The surface that this binder covered on uL18, a protein of the bacterial large ribosomal subunit, was a group of strands bordered by loops and a helix. The strands offered hydrophobic side chains and exposed backbone, while the helix carried positive charges. The binder, a helical minibinder of 87 residues, lay against them with its first two helices.

Target sequence: MNTRFDLRQKRKARVRAKVTGTAARPRMSVFRSNQGLLVQLIDDTKGVTMAAATVKGKNKAAGKTLGAAIAELAKKRGIKIAVFDRSGYRFHGAVKEIADAAREGGLKI

Starting binder sequence: SEEEENLKEILDFYFDLLLEDGERFKRDMVQQERPILEVLGLSEKQIIEKVKAFRRAMAKYKREMKRNGGKKPSSDEIYEIYKKAMQ

Here is the predicted structure of the unmutated complex.
């Protein structure tokens, strides 16, 4: 194993990180496929997902359903606040609807 | 456990993505896991190897499903495939 190479990559990763979730303030990550949407609340410090939900469809209605679902799950698990991960997708349409519905459900984003 | 429930949900979604677009699956698995694994000190190569192992296991199931006209594996079955791939 190349230890010098590994150390260099680790240093670069620290500088590059835009959003880092914690147990108190997990990272809200949204993924969109052709068939549906996945949302995760991630604790990056421990490498675990604290909550996850999916929905079939990717229109605004699906986004609203998913946002409500993740907010309810967050409430059930004592997660009050999240930081939205802006990587990969424009904050528009179904992605925006997920965030808006999650906020309506009590999750501070 | 809550972690198992979350992982089953995520893996079920990623199985659908693998059926839909294998190249997008690889890209998005690497992007999703990169911040977590980098905080834990894993190299980019180690991250890619774990994603490849999972992808190979899921591709085997995809081929079996097509060959037999079978149904999508259950979330429990997908989770067991993941556990074996990550060993």
């Amino acid at each position: 194993m190349n230890t010098r190479f590994d150390l260099r990559q680790k240093r670069k990763a620290r500088v590059r990180a835009k959003v880092t979730g914690t147990a108190a303030r997990p990272r809200m990550s949204v993924f969109r496929s052709n068939q549906g949407l996945l949302v995760q609340l991630i604790d990056d410090t421990k490498g675990v997902t604290m909550a996850a939900a999916t929905v079939k469809g990717k229109n605004k209605a699906a986004g609203k359903t998913l946002g409500a679902a993740i907010a309810e799950l967050a409430k059930k698990r004592g997660i009050k606040i999240a930081v939205f991960d802006r990587s990969g997708y424009r904050f528009h349409g179904a992605v925006k609807e997920i965030a808006d519905a999650a906020r309506e459900g009590g999750l501070k984003i | 456990s809550e972690e198992e429930e979350n992982l089953k949900e995520i893996l079920d979604f990623y199985f659908d993505l693998l059926l839909e677009d294998g190249e997008r699956f690889k890209r998005d698995m690497v992007q999703q896991e990169r911040p977590i694994l980098e905080v834990l000190g894993l190299s980019e190569k180690q991250i890619i190897e774990k994603v490849k192992a999972f992808r190979r296991a899921m591709a085997k199931y995809k081929r079996e499903m097509k060959r037999n006209g079978g149904k999508k594996p259950s979330s429990d079955e997908i989770y067991e495939i993941y556990k074996k791939a990550m060993q």

Binder helix 1 ran from target R77, past the strand containing T49 and A52, to F31 and the loop around N34. Helix 2 reached from target F31 toward G47. All structures and effects on binding described here were computed, not measured. Each variant was made from the best design so far and compared with it, and substitutions always refer to the binder.

## Variant 1: N6Q

Of the starting design and the N6Q variant, the better predicted binder was by far the starting design. Binder N6, in helix 1, had hydrogen-bonded to the backbone of target T49, M50 and A52, and also to R77. Glutamine carries the same amide one carbon farther out, which probably spoiled that geometry, although the variant could not be placed reliably on the target.

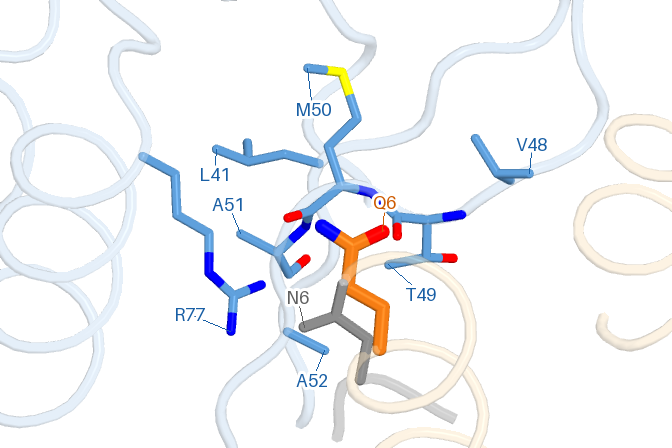
N6Q overlaid on the earlier pose, with the old side chain in gray, the new one in orange, and target residues including T49, M50, A52 and R77 in blue. Dashes in these pictures mark polar contacts in a single prediction; the text follows the consensus of the predictions, so the two can differ.

## Variant 2: I10W/R24M

All told, I10W/R24M was predicted to bind much more weakly. Binder I10, in helix 1, had rested against target Q40, T49 and A52, while R24 in helix 2 had hydrogen-bonded to the backbone of target R32. No dependable pose emerged. Tryptophan may have been too bulky, and methionine cannot donate a side-chain hydrogen bond, so either could have been responsible.

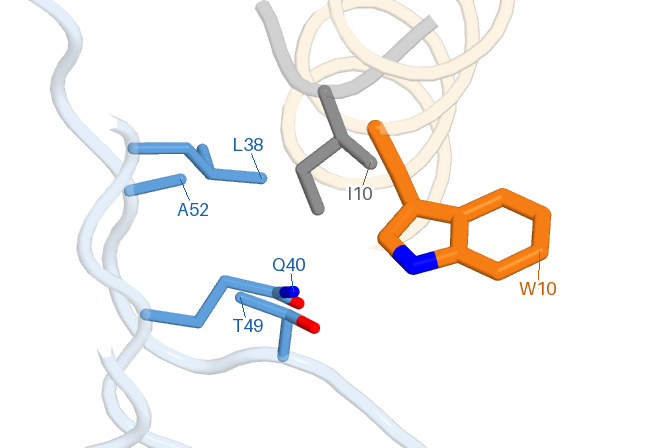
I10W overlaid on the earlier pose beside target L38, Q40, T49 and A52.

## Variant 3: I36R/S75A

The computed change in binding for I36R/S75A was an increase. In binder helix 2, I36 had touched target I42, D44 and G47. Arginine kept the G47 contact and added hydrogen bonds to target Q40 and T49, and binder V39 met target K46. Position 75, in helix 4, made no lasting contact before or after. A long side chain reaching polar partners was the likelier explanation, though it was not tested alone. Both substitutions were carried forward.

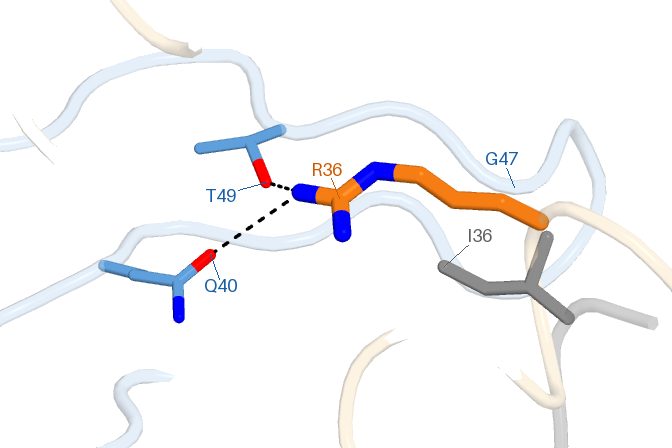
I36R near target Q40, G47 and T49, with the old binder overlaid on the new pose.

## Variant 4: E20N

The verdict on E20N was reduced binding in the prediction. Binder E20, in helix 1, had hydrogen-bonded to both the backbone and the side chain of target N34. Asparagine instead leaned on target Q35. Being shorter and uncharged, it was presumably less able to hold this loop.

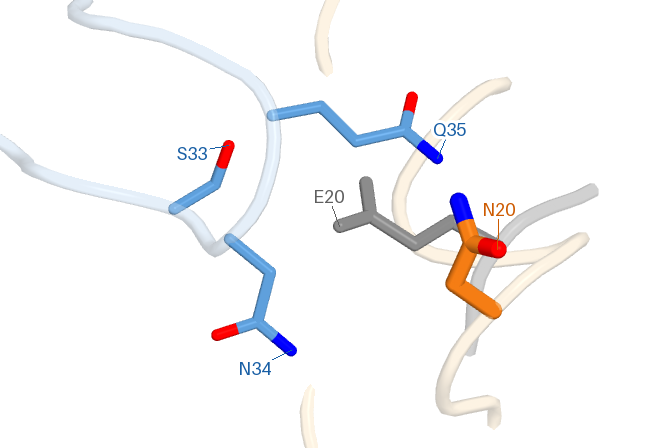
E20N beside target S33, N34 and Q35.

## Variant 5: I10V

With I10V, recognition of the target was expected to deteriorate. In the best design so far, binder I10 touched target L38, Q40, T49 and A52, but valine reached only the first two. Binder N6 also lost its bond to the target A52 backbone. Removing one methyl group apparently left the site underfilled, despite new contacts from binder Y14 and Q32 to target F31.

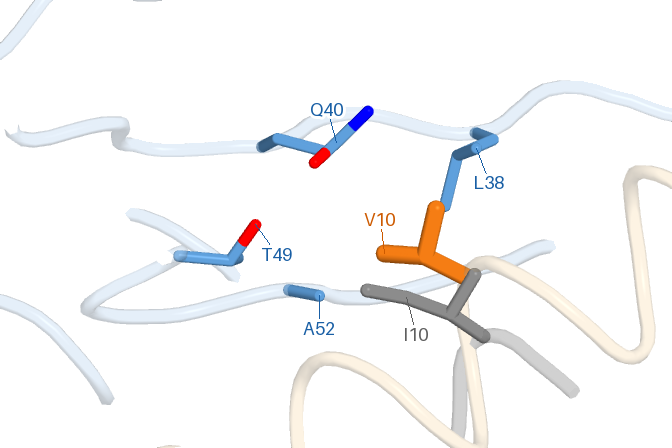
I10V among target L38, Q40, T49 and A52.

## Variant 6: E3L/N6L

Between the best design so far and E3L/N6L, the prediction strongly favored the former. Binder E3, in helix 1, had only grazed target V48, whereas N6 had bonded to the target backbone, which a leucine side chain cannot do. That loss was a plausible cause, but the substitutions came together and the variant had no trustworthy pose.

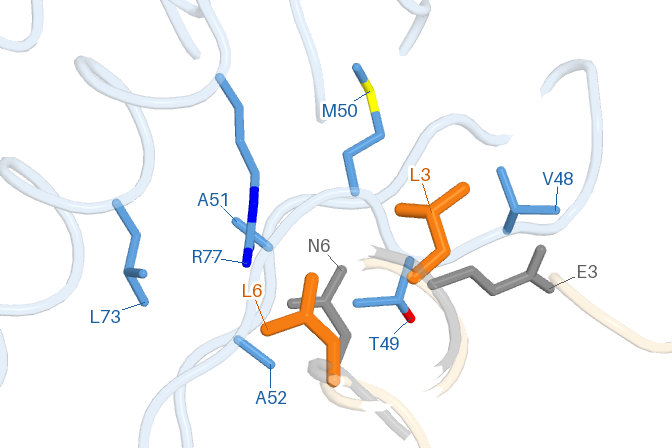
N6L and E3L with target V48, T49, M50, A52 and R77.

## Variant 7: E3N/E20A

Overall, E3N/E20A was modelled as binding far more weakly. Binder position 3 remained marginal, brushing target V48 and T49. Alanine at position 20 gave up the hydrogen bonds to target N34 and scarcely reached Q35. As with E20N, releasing this loop seemed costly, although a contribution from E3N could not be excluded.

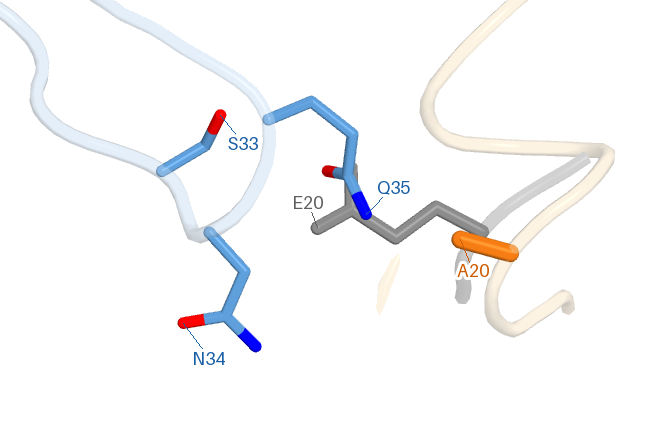
E20A beside target S33, N34 and Q35.

## Variant 8: E9D/F13A

For E9D/F13A, the predicted change in binding was a large decrease. In binder helix 1, F13 had spread across target F31, S33, G36, L37, L38 and T54, and E9 had hydrogen-bonded to the backbone and side chain of target T54. The variant's placement was uncertain. Removing the ring probably emptied a broad packing site, while the shorter aspartate may have fallen short of T54.

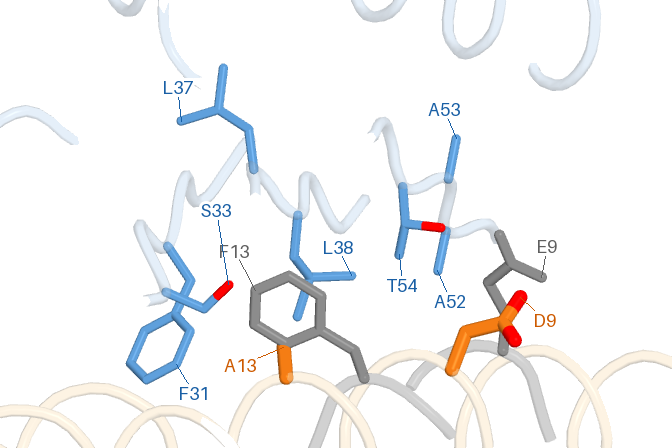
F13A and E9D with target F31, S33, L37, L38 and T54.

## Variant 9: E9W/P35G

The computed verdict on E9W/P35G was greatly reduced binding. Tryptophan removed the carboxylate through which binder E9 had held target T54. Binder P35, in helix 2, had only skimmed target R27, D44 and G47, but glycine could have loosened the local backbone. Without a reliable pose or separate variants, the cause remained open.

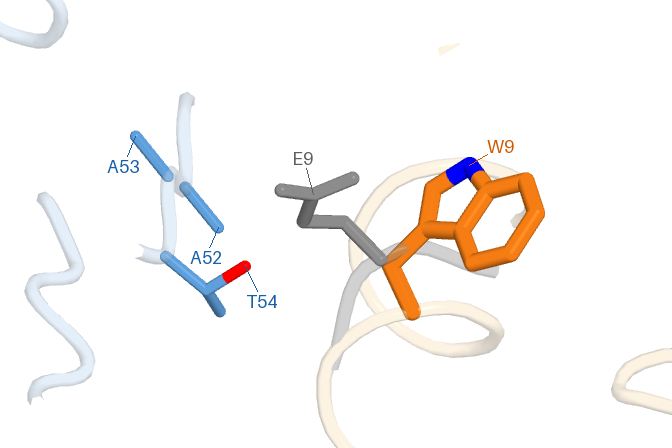
E9W beside target A52, A53 and T54.

## Variant 10: E2Q

Recognition of the target was predicted to worsen with E2Q. Binder E2, near the start of helix 1, had formed a salt bridge with target R77. Glutamine still lay against R77 but could not pair with its charge, and binder N6 lost its bond to target A52. Since the two side chains are similar in size, the missing charge was the likely cause.

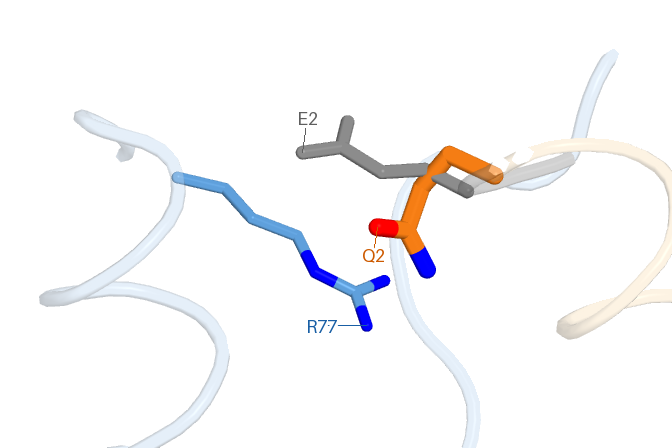
E2Q beside target R77.

## Variant 11: D28F/R55H

Of the best design so far and D28F/R55H, the better predicted binder was by far the variant. In binder helix 2, D28 had placed a carboxylate against the ring of target F31. Phenylalanine contacted both F31 and L38, a more natural match for this hydrophobic patch, and binder R24 also settled against F31. Position 55, in helix 3, had no persistent target contact in either form, which pointed to D28F without isolating it.

The gain came even though the salt bridge from binder E2 was lost and binder K72 approached the like charge of target K56. Both substitutions were carried forward.

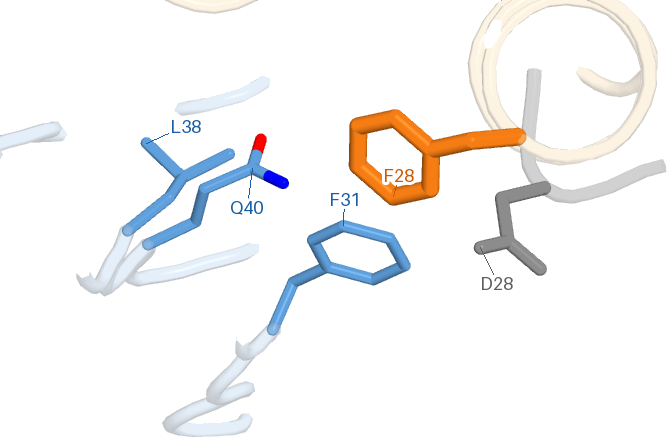
D28F with target F31, L38 and Q40.

## Variant 12: I10V

On balance, I10V in this new background was predicted to bind much more weakly. Binder I10 had touched target T49 and A52, whereas valine met L38 and Q40 in a shifted pose. Binder N6 again lost its bond to target A52, and binder D16 lost a salt bridge with target K56. The added ring at position 28 apparently did not make up for a smaller side chain here.

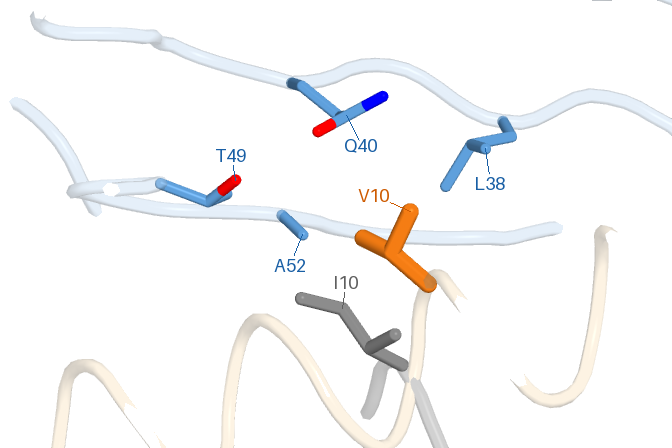
I10V beside target L38, Q40, T49 and A52.

## Variant 13: N6D

The modelled effect of N6D on binding was a steep decrease. Aspartate formed a salt bridge with target R77 and touched A51 and A52, but the hydrogen bonds to the backbone of T49, M50 and A52 disappeared. Aspartate resembles asparagine in shape yet lacks its hydrogen-bond donor, which suggested that the amide mattered more than an added charge pair.

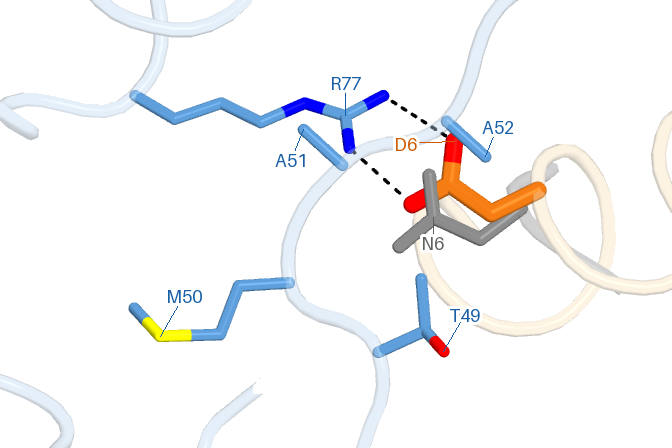
N6D with target T49, M50, A51, A52 and R77.

## Variant 14: E2D

The verdict on E2D was improved predicted binding. Binder E2 had by now merely rested against target R77, and the shorter aspartate made a salt bridge with K76 instead. The pose shifted, bringing binder F13 onto target G36, binder F28 onto target Q40 and binder Q31 onto target G47. Meanwhile, binder N6 lost its bonds to the backbone of target T49 and M50. The benefit may therefore have reflected the overall reseating as well as the charge pair. E2D was carried forward.

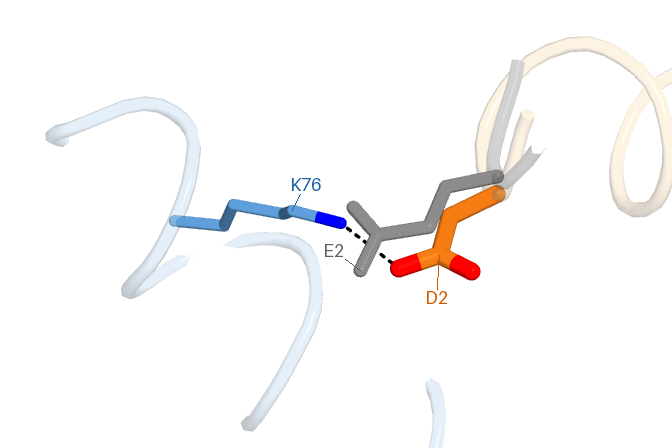
E2D beside target K76, with the old binder overlaid on the new pose.

## Variant 15: D2P/V39H

With D2P/V39H, recognition of the target was expected to decline. Proline lost the salt bridge to target K76 and hardly reached R77. Binder V39 had no stable contact at this stage, while histidine bonded to the backbone of target T45 and touched K46. The pose moved again, separating binder F28 from target Q40 and binder Q31 from target G47 and V48. These losses seemingly outweighed the gains, though neither substitution was tested alone.

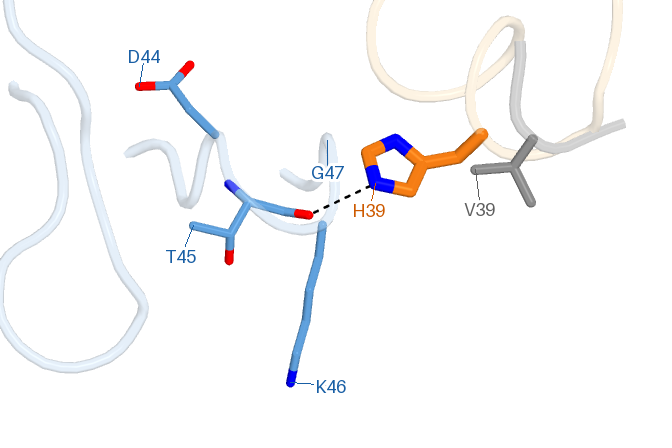
V39H near target D44, T45, K46 and G47, with the old binder overlaid on the new pose.

## Variant 16: N6E

Between the best design so far and N6E, the former was predicted to bind far better. Binder N6 had retained its hydrogen bond to the target A52 backbone, and the variant could not be positioned with confidence. Glutamate is both longer and without a donor, so it probably combined the drawbacks of glutamine and aspartate.

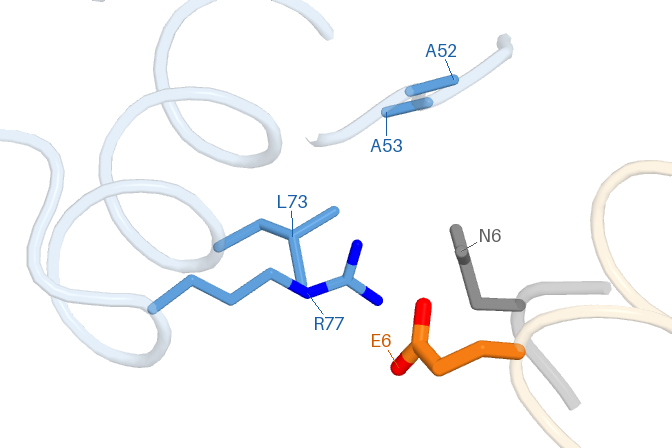
N6E overlaid on the earlier pose beside target A52, A53, L73 and R77.

## The resulting design

The best design overall was variant 14, carrying E2D/D28F/I36R/R55H/S75A. It was predicted to bind far better than the starting design, and its interface was modelled with confidence.

Final binder sequence: SDEEENLKEILDFYFDLLLEDGERFKRFMVQQERPRLEVLGLSEKQIIEKVKAFHRAMAKYKREMKRNGGKKPSADEIYEIYKKAMQ

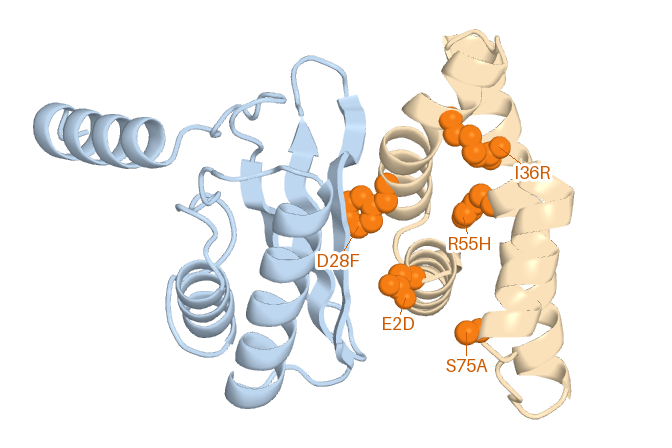
The whole final complex, with the target in pale blue, the binder in pale orange and the side chains that differ from the start as orange spheres.

## What the target wanted from a binder

The predictions favored hydrophobic cover for target F31 and L38, supplied by phenylalanines at binder positions 13 and 28, although both were changed only alongside other residues. Beside target A52, they favored an exact fit, with binder N6 bonding to the backbone and I10 filling the adjacent space.

Around this core, they preferred an acidic residue at binder position 2, especially aspartate facing target K76. They also favored designs with arginine at binder position 36 and glutamates at 9 and 20. These reached polar partners in earlier poses, but those contacts were not evident in the final interface.

The changes to avoid, as predicted, were replacing binder N6 with a longer, acidic or hydrophobic residue, shrinking I10, removing the charge at position 2, and trading E20 for a short neutral side chain. Tryptophan at 9 or 10 and alanine at 13 were also suspect, on the weaker evidence of paired substitutions.